The target is an integrase-like protein from Herbihabitans rhizosphaerae, possibly a single domain of it, with this sequence: MTDPVRTRLRTLHVGDRSFAWTAEIAHLPAPGRERCVRVRVWADKNGCRLDAGLLSTAGAGPWGSATDVSHPTPADIRLIVEHASRIGWPADRRGGVFTLTEENSAELRLEQFVVTDPR

The starting design is a minibinder of 66 residues: QFDALFSARFRRDFRQFFRNFLRSAERYRRNSEGLESEESLEDDFALLFRWFLENLRFFLEYYRQQ

Co-folded model of the target and the binder:
């Protein structure tokens, strides 16, 4: 389990369920230093964590990338949670990590993001 | 003579960076309604301000490499 004291967690409501989530900026080490947003979601503090890496589809070119400040919204997280649930995220299982990938998330449509493989 | 942080290119791009932040903050507010617990605007503001500072650091490092 991650340490929630160091990461400010937000609460999301989807139907009758509540989820905790956070998003953090990561920059890929490869040339171009692409900005990646790492999303983590829990239904239960002891449950299986949902992980998703997001690349922004906003801003093209080097100067556009430097000015990218996009942040996933609660509506984006709702879509991510609904998608993960459909493809088998075992949110209530104790421990473990369920990871969204380009393959299992190709059909997921977010306004300003695309799911990328773990880096 | 010219510091990359004070060039005309930097000023243009910093204005765009700031506009992008304001747009992103407004998008966040629009797309959080009814989905989060009744958190104060102060919580959302603190989150978005920290997000701004993290992105600002990256933006400034980019221009120091120019």
């Amino acid at each position: 389990m991650t340490d929630p004291v160091r990461t400010r967690l937000r609460t999301l409501h989807v139907g009758d369920r509540s989820f905790a989530w956070t998003a953090e900026i990561a920059h890929l080490p490869a040339p171009g230093r692409e900005r990646c947003v790492r999303v983590r979601v829990w239904a239960d503090k002891n449950g299986c964590r949902l992980d998703a890496g997001l690349l922004s589809t906003a801003g093209a070119g080097p100067w556009g990338s430097a000015t990218d400040v996009s942040h996933p919204t609660p509506a984006d997280i709702r879509l991510i949670v609904e998608h993960a649930s459909r493809i088998g995220w075992p949110a209530d299982r104790r421990g473990g990590v369920f990871t969204l990938t380009e393959e299992n998330s190709a059909e997921l449509r977010l306004e300003q993001f695309v799911v990328t493989d773990p880096r | 003579q010219f510091d990359a942080l004070f060039s005309a290119r930097f000023r243009r791009d910093f204005r765009q960076f700031f506009r992008n932040f304001l747009r992103s903050a407004e998008r966040y507010r629009r797309n959080s309604e009814g989905l989060e617990s009744e958190e104060s605007l102060e919580d959302d503001f603190a989150l978005l301000f920290r997000w701004f500072l993290e992105n600002l650091r990256f933006f400034l490092e980019y221009y120091r490499q120019q």

The binder's second and third helices, and the loop between them, lie along a target stretch running from Ala66 to Asp76. Around it sit the target's Arg8, Arg10, His13, Ile25, His27, Arg35 and Glu111. Every structure and every effect on binding described here is computed, not measured. Each candidate is compared with the parent sequence, meaning the best design so far.

Would the binder be expected to bind better or worse after Gln1Asn? Neither, it should be similar. Neither side chain makes steady contact with the target from this end of the binder, and the parent sequence stays.

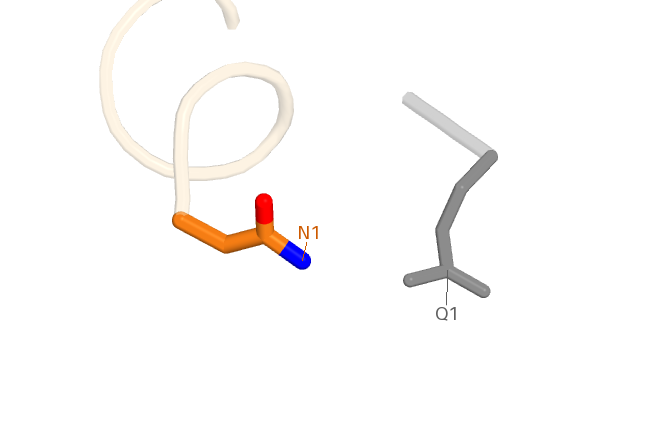
Gln1Asn with the old binder laid onto the new pose, the old side chain gray and the new orange; target residues, blue in these close-ups, are too distant to appear. Only one of the repeated predictions is pictured each time, with dashes for its possible hydrogen bonds; a bond that most other predictions lack is treated as absent in the text.

Does Phe17Leu strengthen the binder's hold on the target? Yes, in the prediction it does. Leucine packs against the target's Thr67 and Val69 from the second helix, just as phenylalanine did. Elsewhere, binder Leu48 reaches target His71, while binder Asp43 loses a backbone hydrogen bond to target Arg10. The smaller side chain may let the helices settle more comfortably. This becomes the parent sequence.

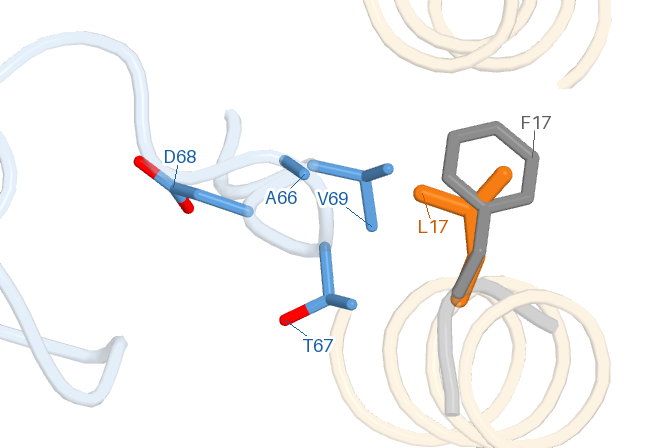
Phe17Leu beside target Ala66, Thr67, Asp68 and Val69.

Does Leu35His improve predicted binding? No, it makes it worse. In the binder's loop, leucine rests on target Pro74 and Ala75 and forms a backbone hydrogen bond with target His13. Histidine only grazes target Thr11 and Leu12, and the backbone bond passes to binder Gly34. A polar ring seems ill suited to this nonpolar patch.

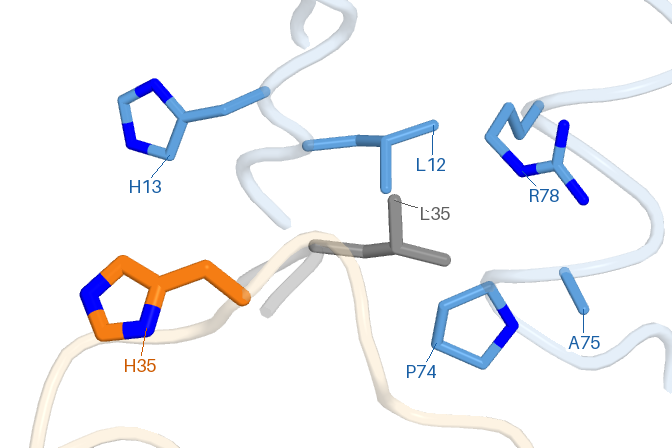
Leu35His among target Leu12, His13, Pro74, Ala75 and Arg78.

Would Tyr28Phe bind better or worse? Much worse, by the prediction. In the parent sequence, this second-helix tyrosine hydrogen-bonds to target Arg10 and lies against Pro72, Thr73 and Pro74. Phenylalanine keeps much of the packing but lacks the hydroxyl for that bond, and the binder's loop loses its backbone link to target His13. The hydroxyl may help position the whole region.

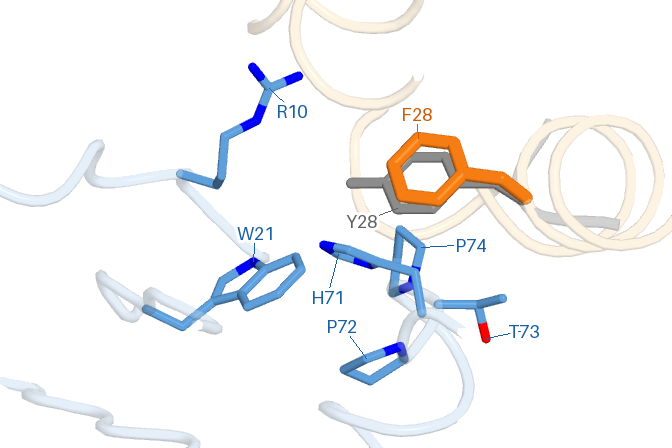
Tyr28Phe near target Arg10 and His71 through Pro74.

Does Glu54Phe tighten the modelled grip? No, it weakens it. The third-helix glutamate touches target Ile25, and phenylalanine adds Thr2 and Val5. Yet the binder's loop rearranges, with its Leu35 letting go of target His13 and Ala75. That disturbance may outweigh the added packing.

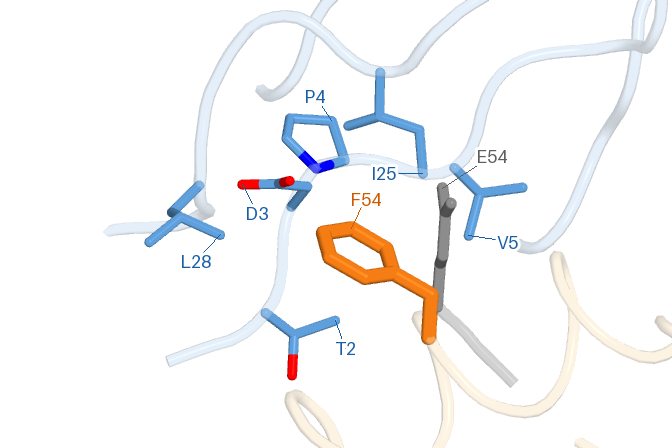
Glu54Phe near target Thr2, Val5 and Ile25.

Does Tyr28Trp improve binding? No, it is predicted to be far worse. The larger ring retains tyrosine's packing partners and adds the target's Trp21 and His71, but it touches Arg10 without hydrogen-bonding to it. Binder Leu35 again loses its backbone bond. Extra surface apparently cannot replace that polar link.

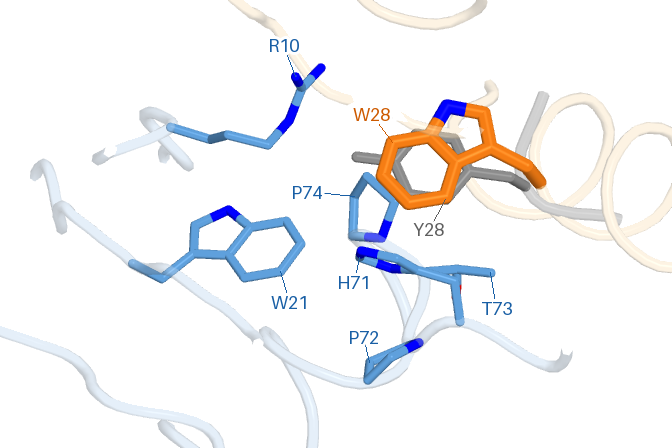
Tyr28Trp among target Arg10, Trp21 and His71 through Pro74.

Would the binder fare better or worse after Phe52Lys? Far worse, in the model. The third-helix phenylalanine only brushes target Val69. Lysine packs against it, but the pose shifts, and binder Leu17, Asn20 and Tyr28 all lose contacts. The phenylalanine may support the binder's own helix packing, a job that a charged side chain does poorly.

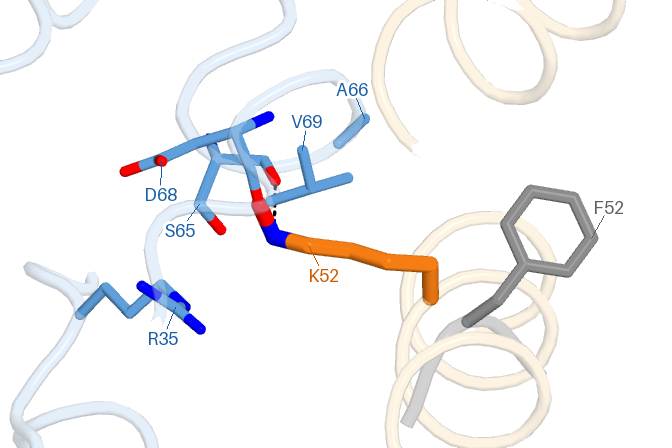
Phe52Lys, with the old binder laid onto the new pose, near target Arg35, Ala66, Asp68 and Val69.

Does Trp51Arg strengthen predicted binding? No, it weakens it greatly. From the third helix, tryptophan packs against target Ala23, Glu24, Ile25, Val37, Ser70 and His71, and hydrogen-bonds to the backbone at Val69 and Ser70. With arginine, the binder cannot be placed reliably. A flexible, charged chain probably cannot fill the space as the broad ring does.

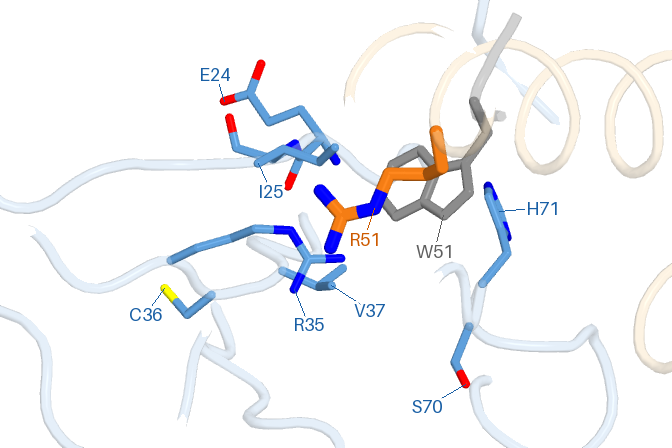
Trp51Arg, laid onto the earlier design's pose, near target Glu24, Ile25, Val37, Ser70 and His71.

Does Leu35Phe improve binding? No, the prediction is worse. Phenylalanine keeps target Pro74 and reaches Leu12 and Arg78, but gives up Ala75 and the backbone bond to His13. Since histidine also lost these, leucine's shape seems to matter as well as its nonpolar character.

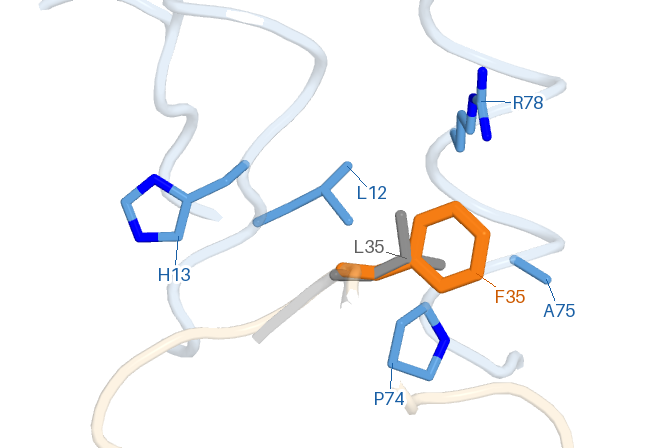
Leu35Phe among target Leu12, His13, Pro74, Ala75 and Arg78.

Would binding be better or worse with Tyr28Glu? It is expected to be much worse. Glutamate forms a salt bridge with target Arg10 and a hydrogen bond with His71, but abandons the packing along Pro72 to Pro74. Engaging the arginine without a ring appears insufficient.

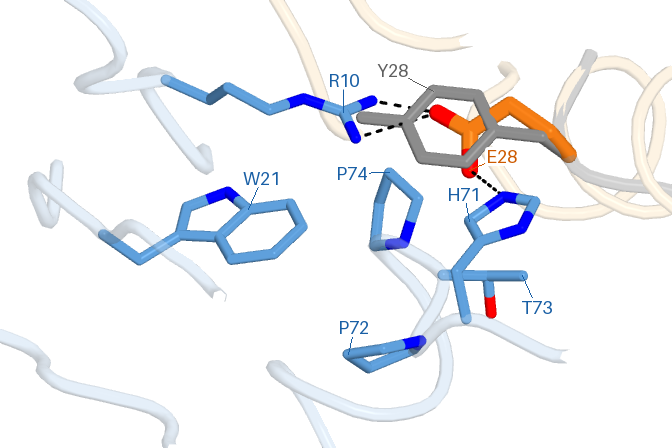
Tyr28Glu near target Arg10 and His71 through Pro74.

Does Glu36Ile strengthen the binder's hold? Yes, it is predicted to. This loop position gives up a salt bridge with target Arg10 while staying against Pro74. Binder Asp44 also trades its Arg10 salt bridge for simple contact, and binder Leu47 and Arg50 reach target Arg8 and Val5, respectively. A compact nonpolar group may suit the proline better, and exposed salt bridges often contribute little. The edit joins the parent sequence.

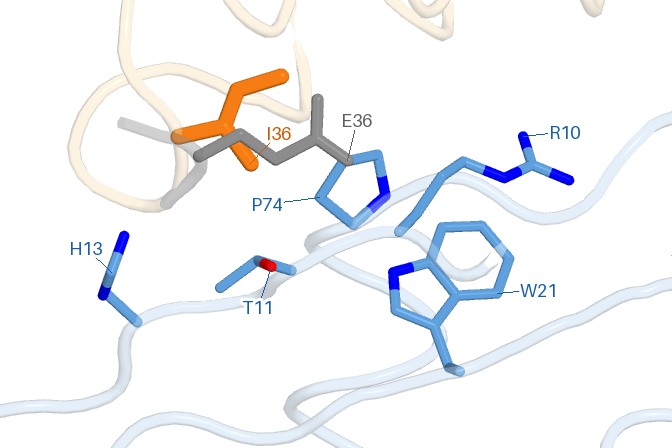
Glu36Ile near target Arg10, Thr11, His13 and Pro74.

Does Leu48Phe improve modelled binding? No, it makes it worse. Both side chains meet target His71 from the third helix. Binder Ser24 gains a hydrogen bond to the backbone of target Val69, and binder Arg50 leaves target Val5. These changes do not clearly explain the decline.

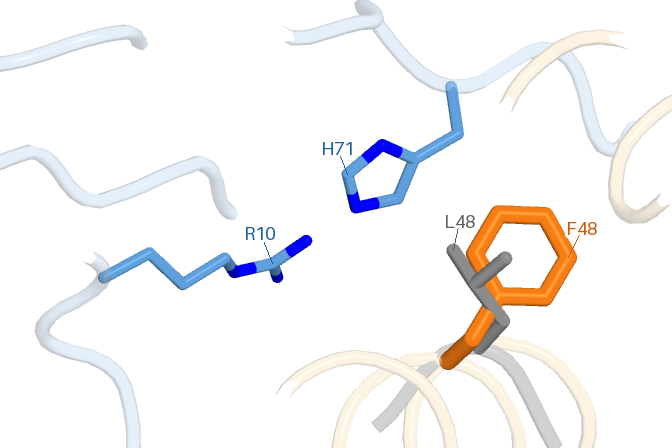
Leu48Phe beside target Arg10 and His71.

Would the binder bind better or worse after Asn31Val? Far worse, the calculation suggests. Near the end of the second helix, asparagine packs against target Thr73 and Ala75, with a backbone hydrogen bond to the latter. The valine version has no dependable pose. Branching so near the backbone may disturb the geometry that bond needs.

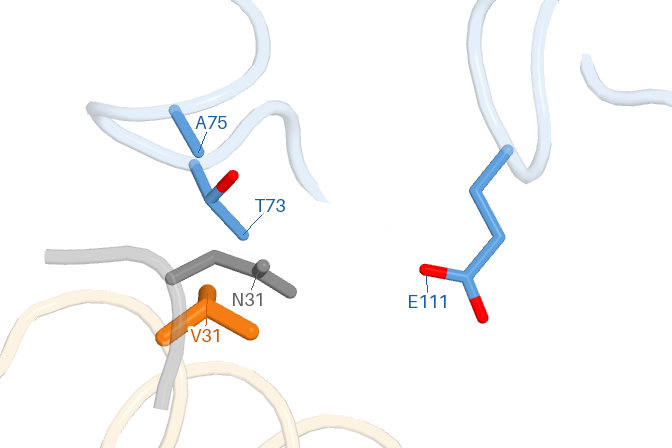
Asn31Val near target Thr73, Ala75 and Glu111.

Does Tyr28Val strengthen binding? No, predicted binding drops sharply, and the binder's placement becomes uncertain. Valine offers neither a hydroxyl for target Arg10 nor a ring to span Pro72 to Pro74, which probably accounts for the loss.

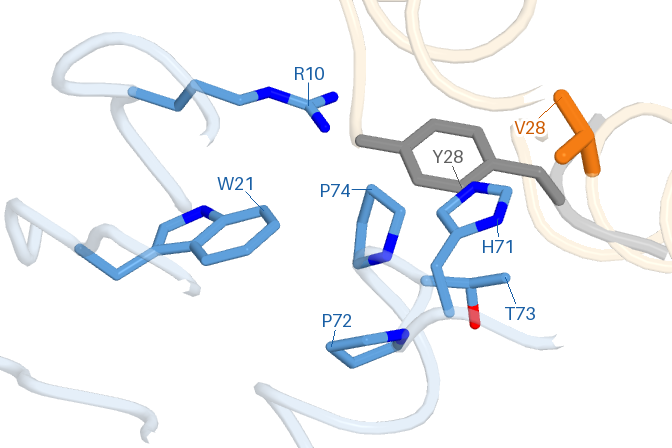
Tyr28Val near target Arg10, Trp21 and His71 through Pro74.

Does Ile36Phe improve predicted binding? No, it is far worse. Isoleucine sits against target Pro74, whereas phenylalanine finds no lasting contact. Neighboring binder Leu35 also loses target His13 and Ala75, suggesting that the ring is too bulky for the loop to seat properly.

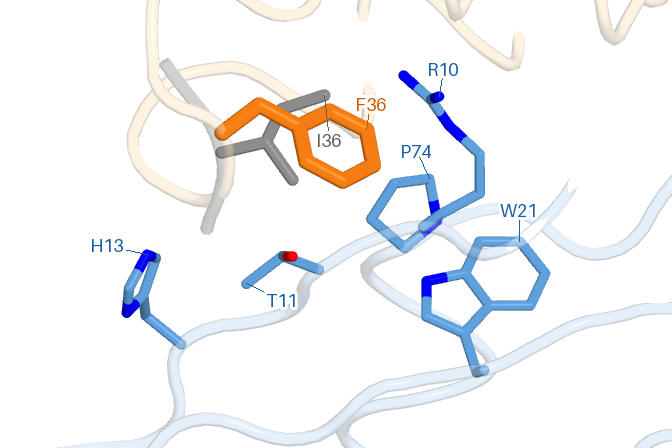
Ile36Phe near target Arg10, Thr11, His13 and Pro74.

Would Asn55Asp bind better or worse? Better, according to the model. The third-helix asparagine hydrogen-bonds to target Arg35 and touches Val69. Aspartate keeps Val69, forms a salt bridge with Arg35 and adds a hydrogen bond to target His27. Binder Trp51 loses some contacts, but adding a complementary charge with little change in shape seems to outweigh that. This is the new parent sequence.

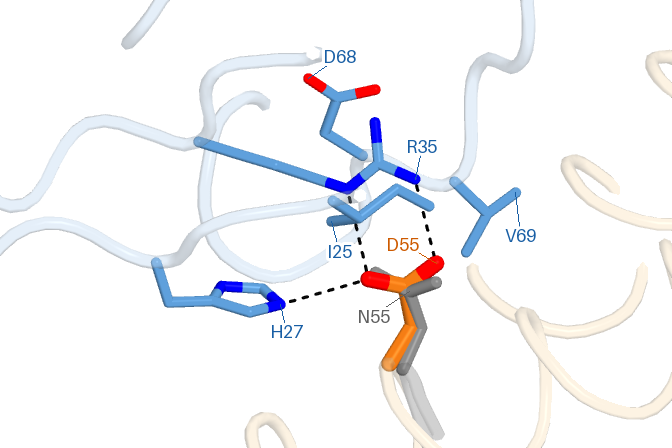
Asn55Asp among target Ile25, His27, Arg35 and Val69.

Does Ile36Trp strengthen the hold? No, it is predicted to be much weaker. Like phenylalanine, tryptophan loses target Pro74 and settles on nothing else. Binder Tyr28 also loses its hydrogen bond to target Arg10, so excess bulk here appears to unsettle nearby contacts.

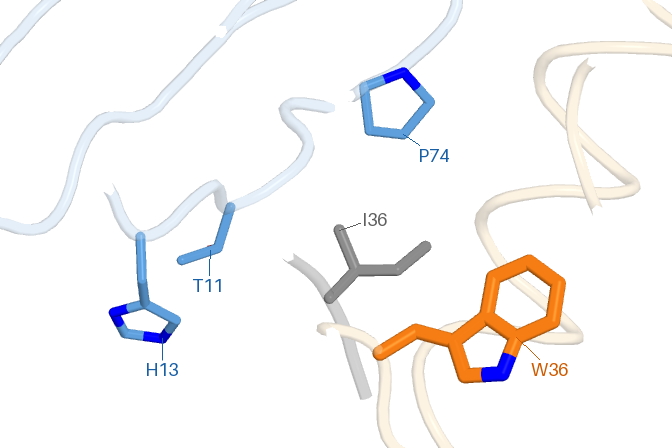
Ile36Trp near target Thr11, His13 and Pro74.

Does Tyr28Phe improve binding in the present parent sequence? No, the prediction is again far worse. This time the ring keeps target Pro72, Thr73 and Pro74, yet the hydrogen bond to Arg10 is gone, and binder Asn20 loses a hydrogen bond to target Thr67. With the ring's packing preserved, the case for the hydroxyl grows stronger.

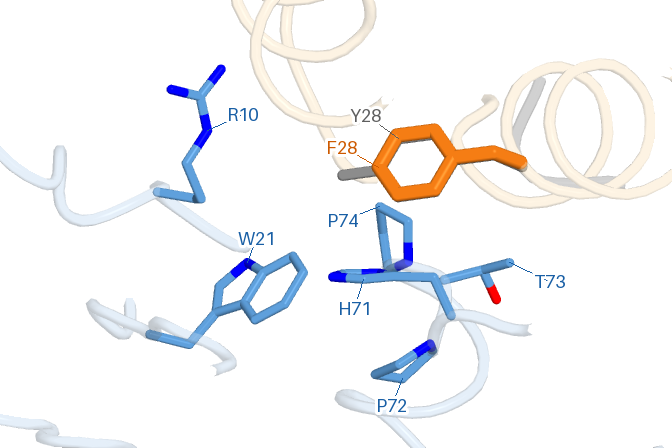
Tyr28Phe near target Arg10, Trp21 and His71 through Pro74.

Would the binder bind better or worse after Asn20Ile? Worse, as modelled. The second-helix asparagine hydrogen-bonds to both the backbone and the side chain of target Thr67. Isoleucine cannot, and leans on Val69 instead. Binder Phe59 gains contacts with target Trp63 and Thr67, but packing apparently does not repay the lost bonds.

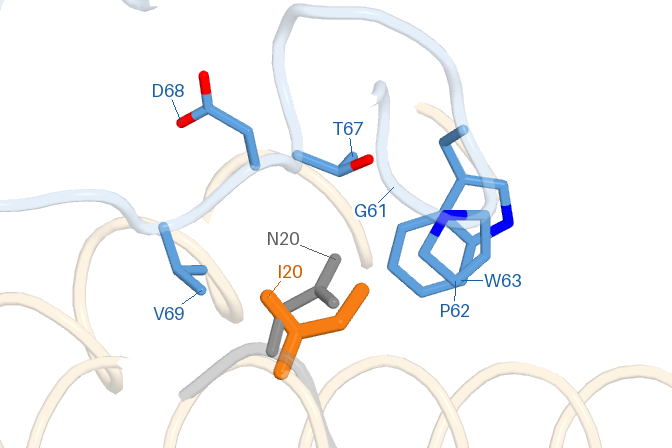
Asn20Ile near target Trp63, Thr67, Asp68 and Val69.

The best design overall carries Phe17Leu/Glu36Ile/Asn55Asp. It is predicted to bind far better than the starting design, with a confidently modelled interface, and its sequence is: QFDALFSARFRRDFRQLFRNFLRSAERYRRNSEGLISEESLEDDFALLFRWFLEDLRFFLEYYRQQ

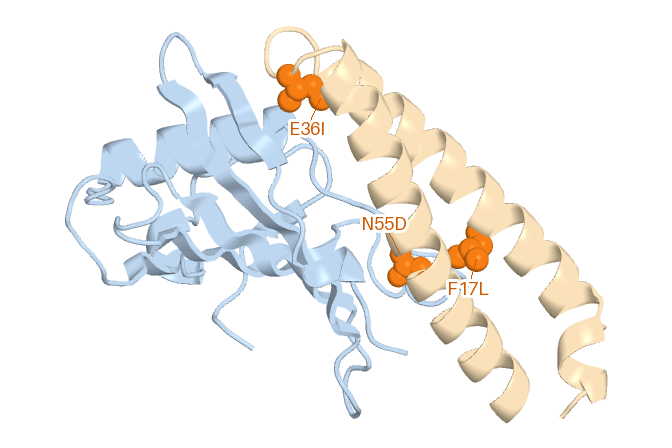
The whole final complex, with the target pale blue, the binder pale orange and the side chains that differ from the start as orange spheres.

The predictions favor a binder with tyrosine at position 28, its ring on target Pro72 to Pro74 and its hydroxyl toward Arg10, and with tryptophan at 51 against target Glu24 and Ile25. They favor small polar side chains where hydrogen bonds form: binder Asn20 at target Thr67, Asn31 at Ala75, and Asp55 at His27 and the positively charged Arg35. Medium-sized aliphatic side chains do best at binder positions 17, 35, 36 and 48, with Leu35 and Ile36 meeting target Pro74. The changes to avoid are rings at those positions, phenylalanine at 54, a positive charge in place of Trp51 or Phe52, and swaps that buy extra contact at the cost of the hydrogen bonds to the target's Arg10, His13 or Thr67.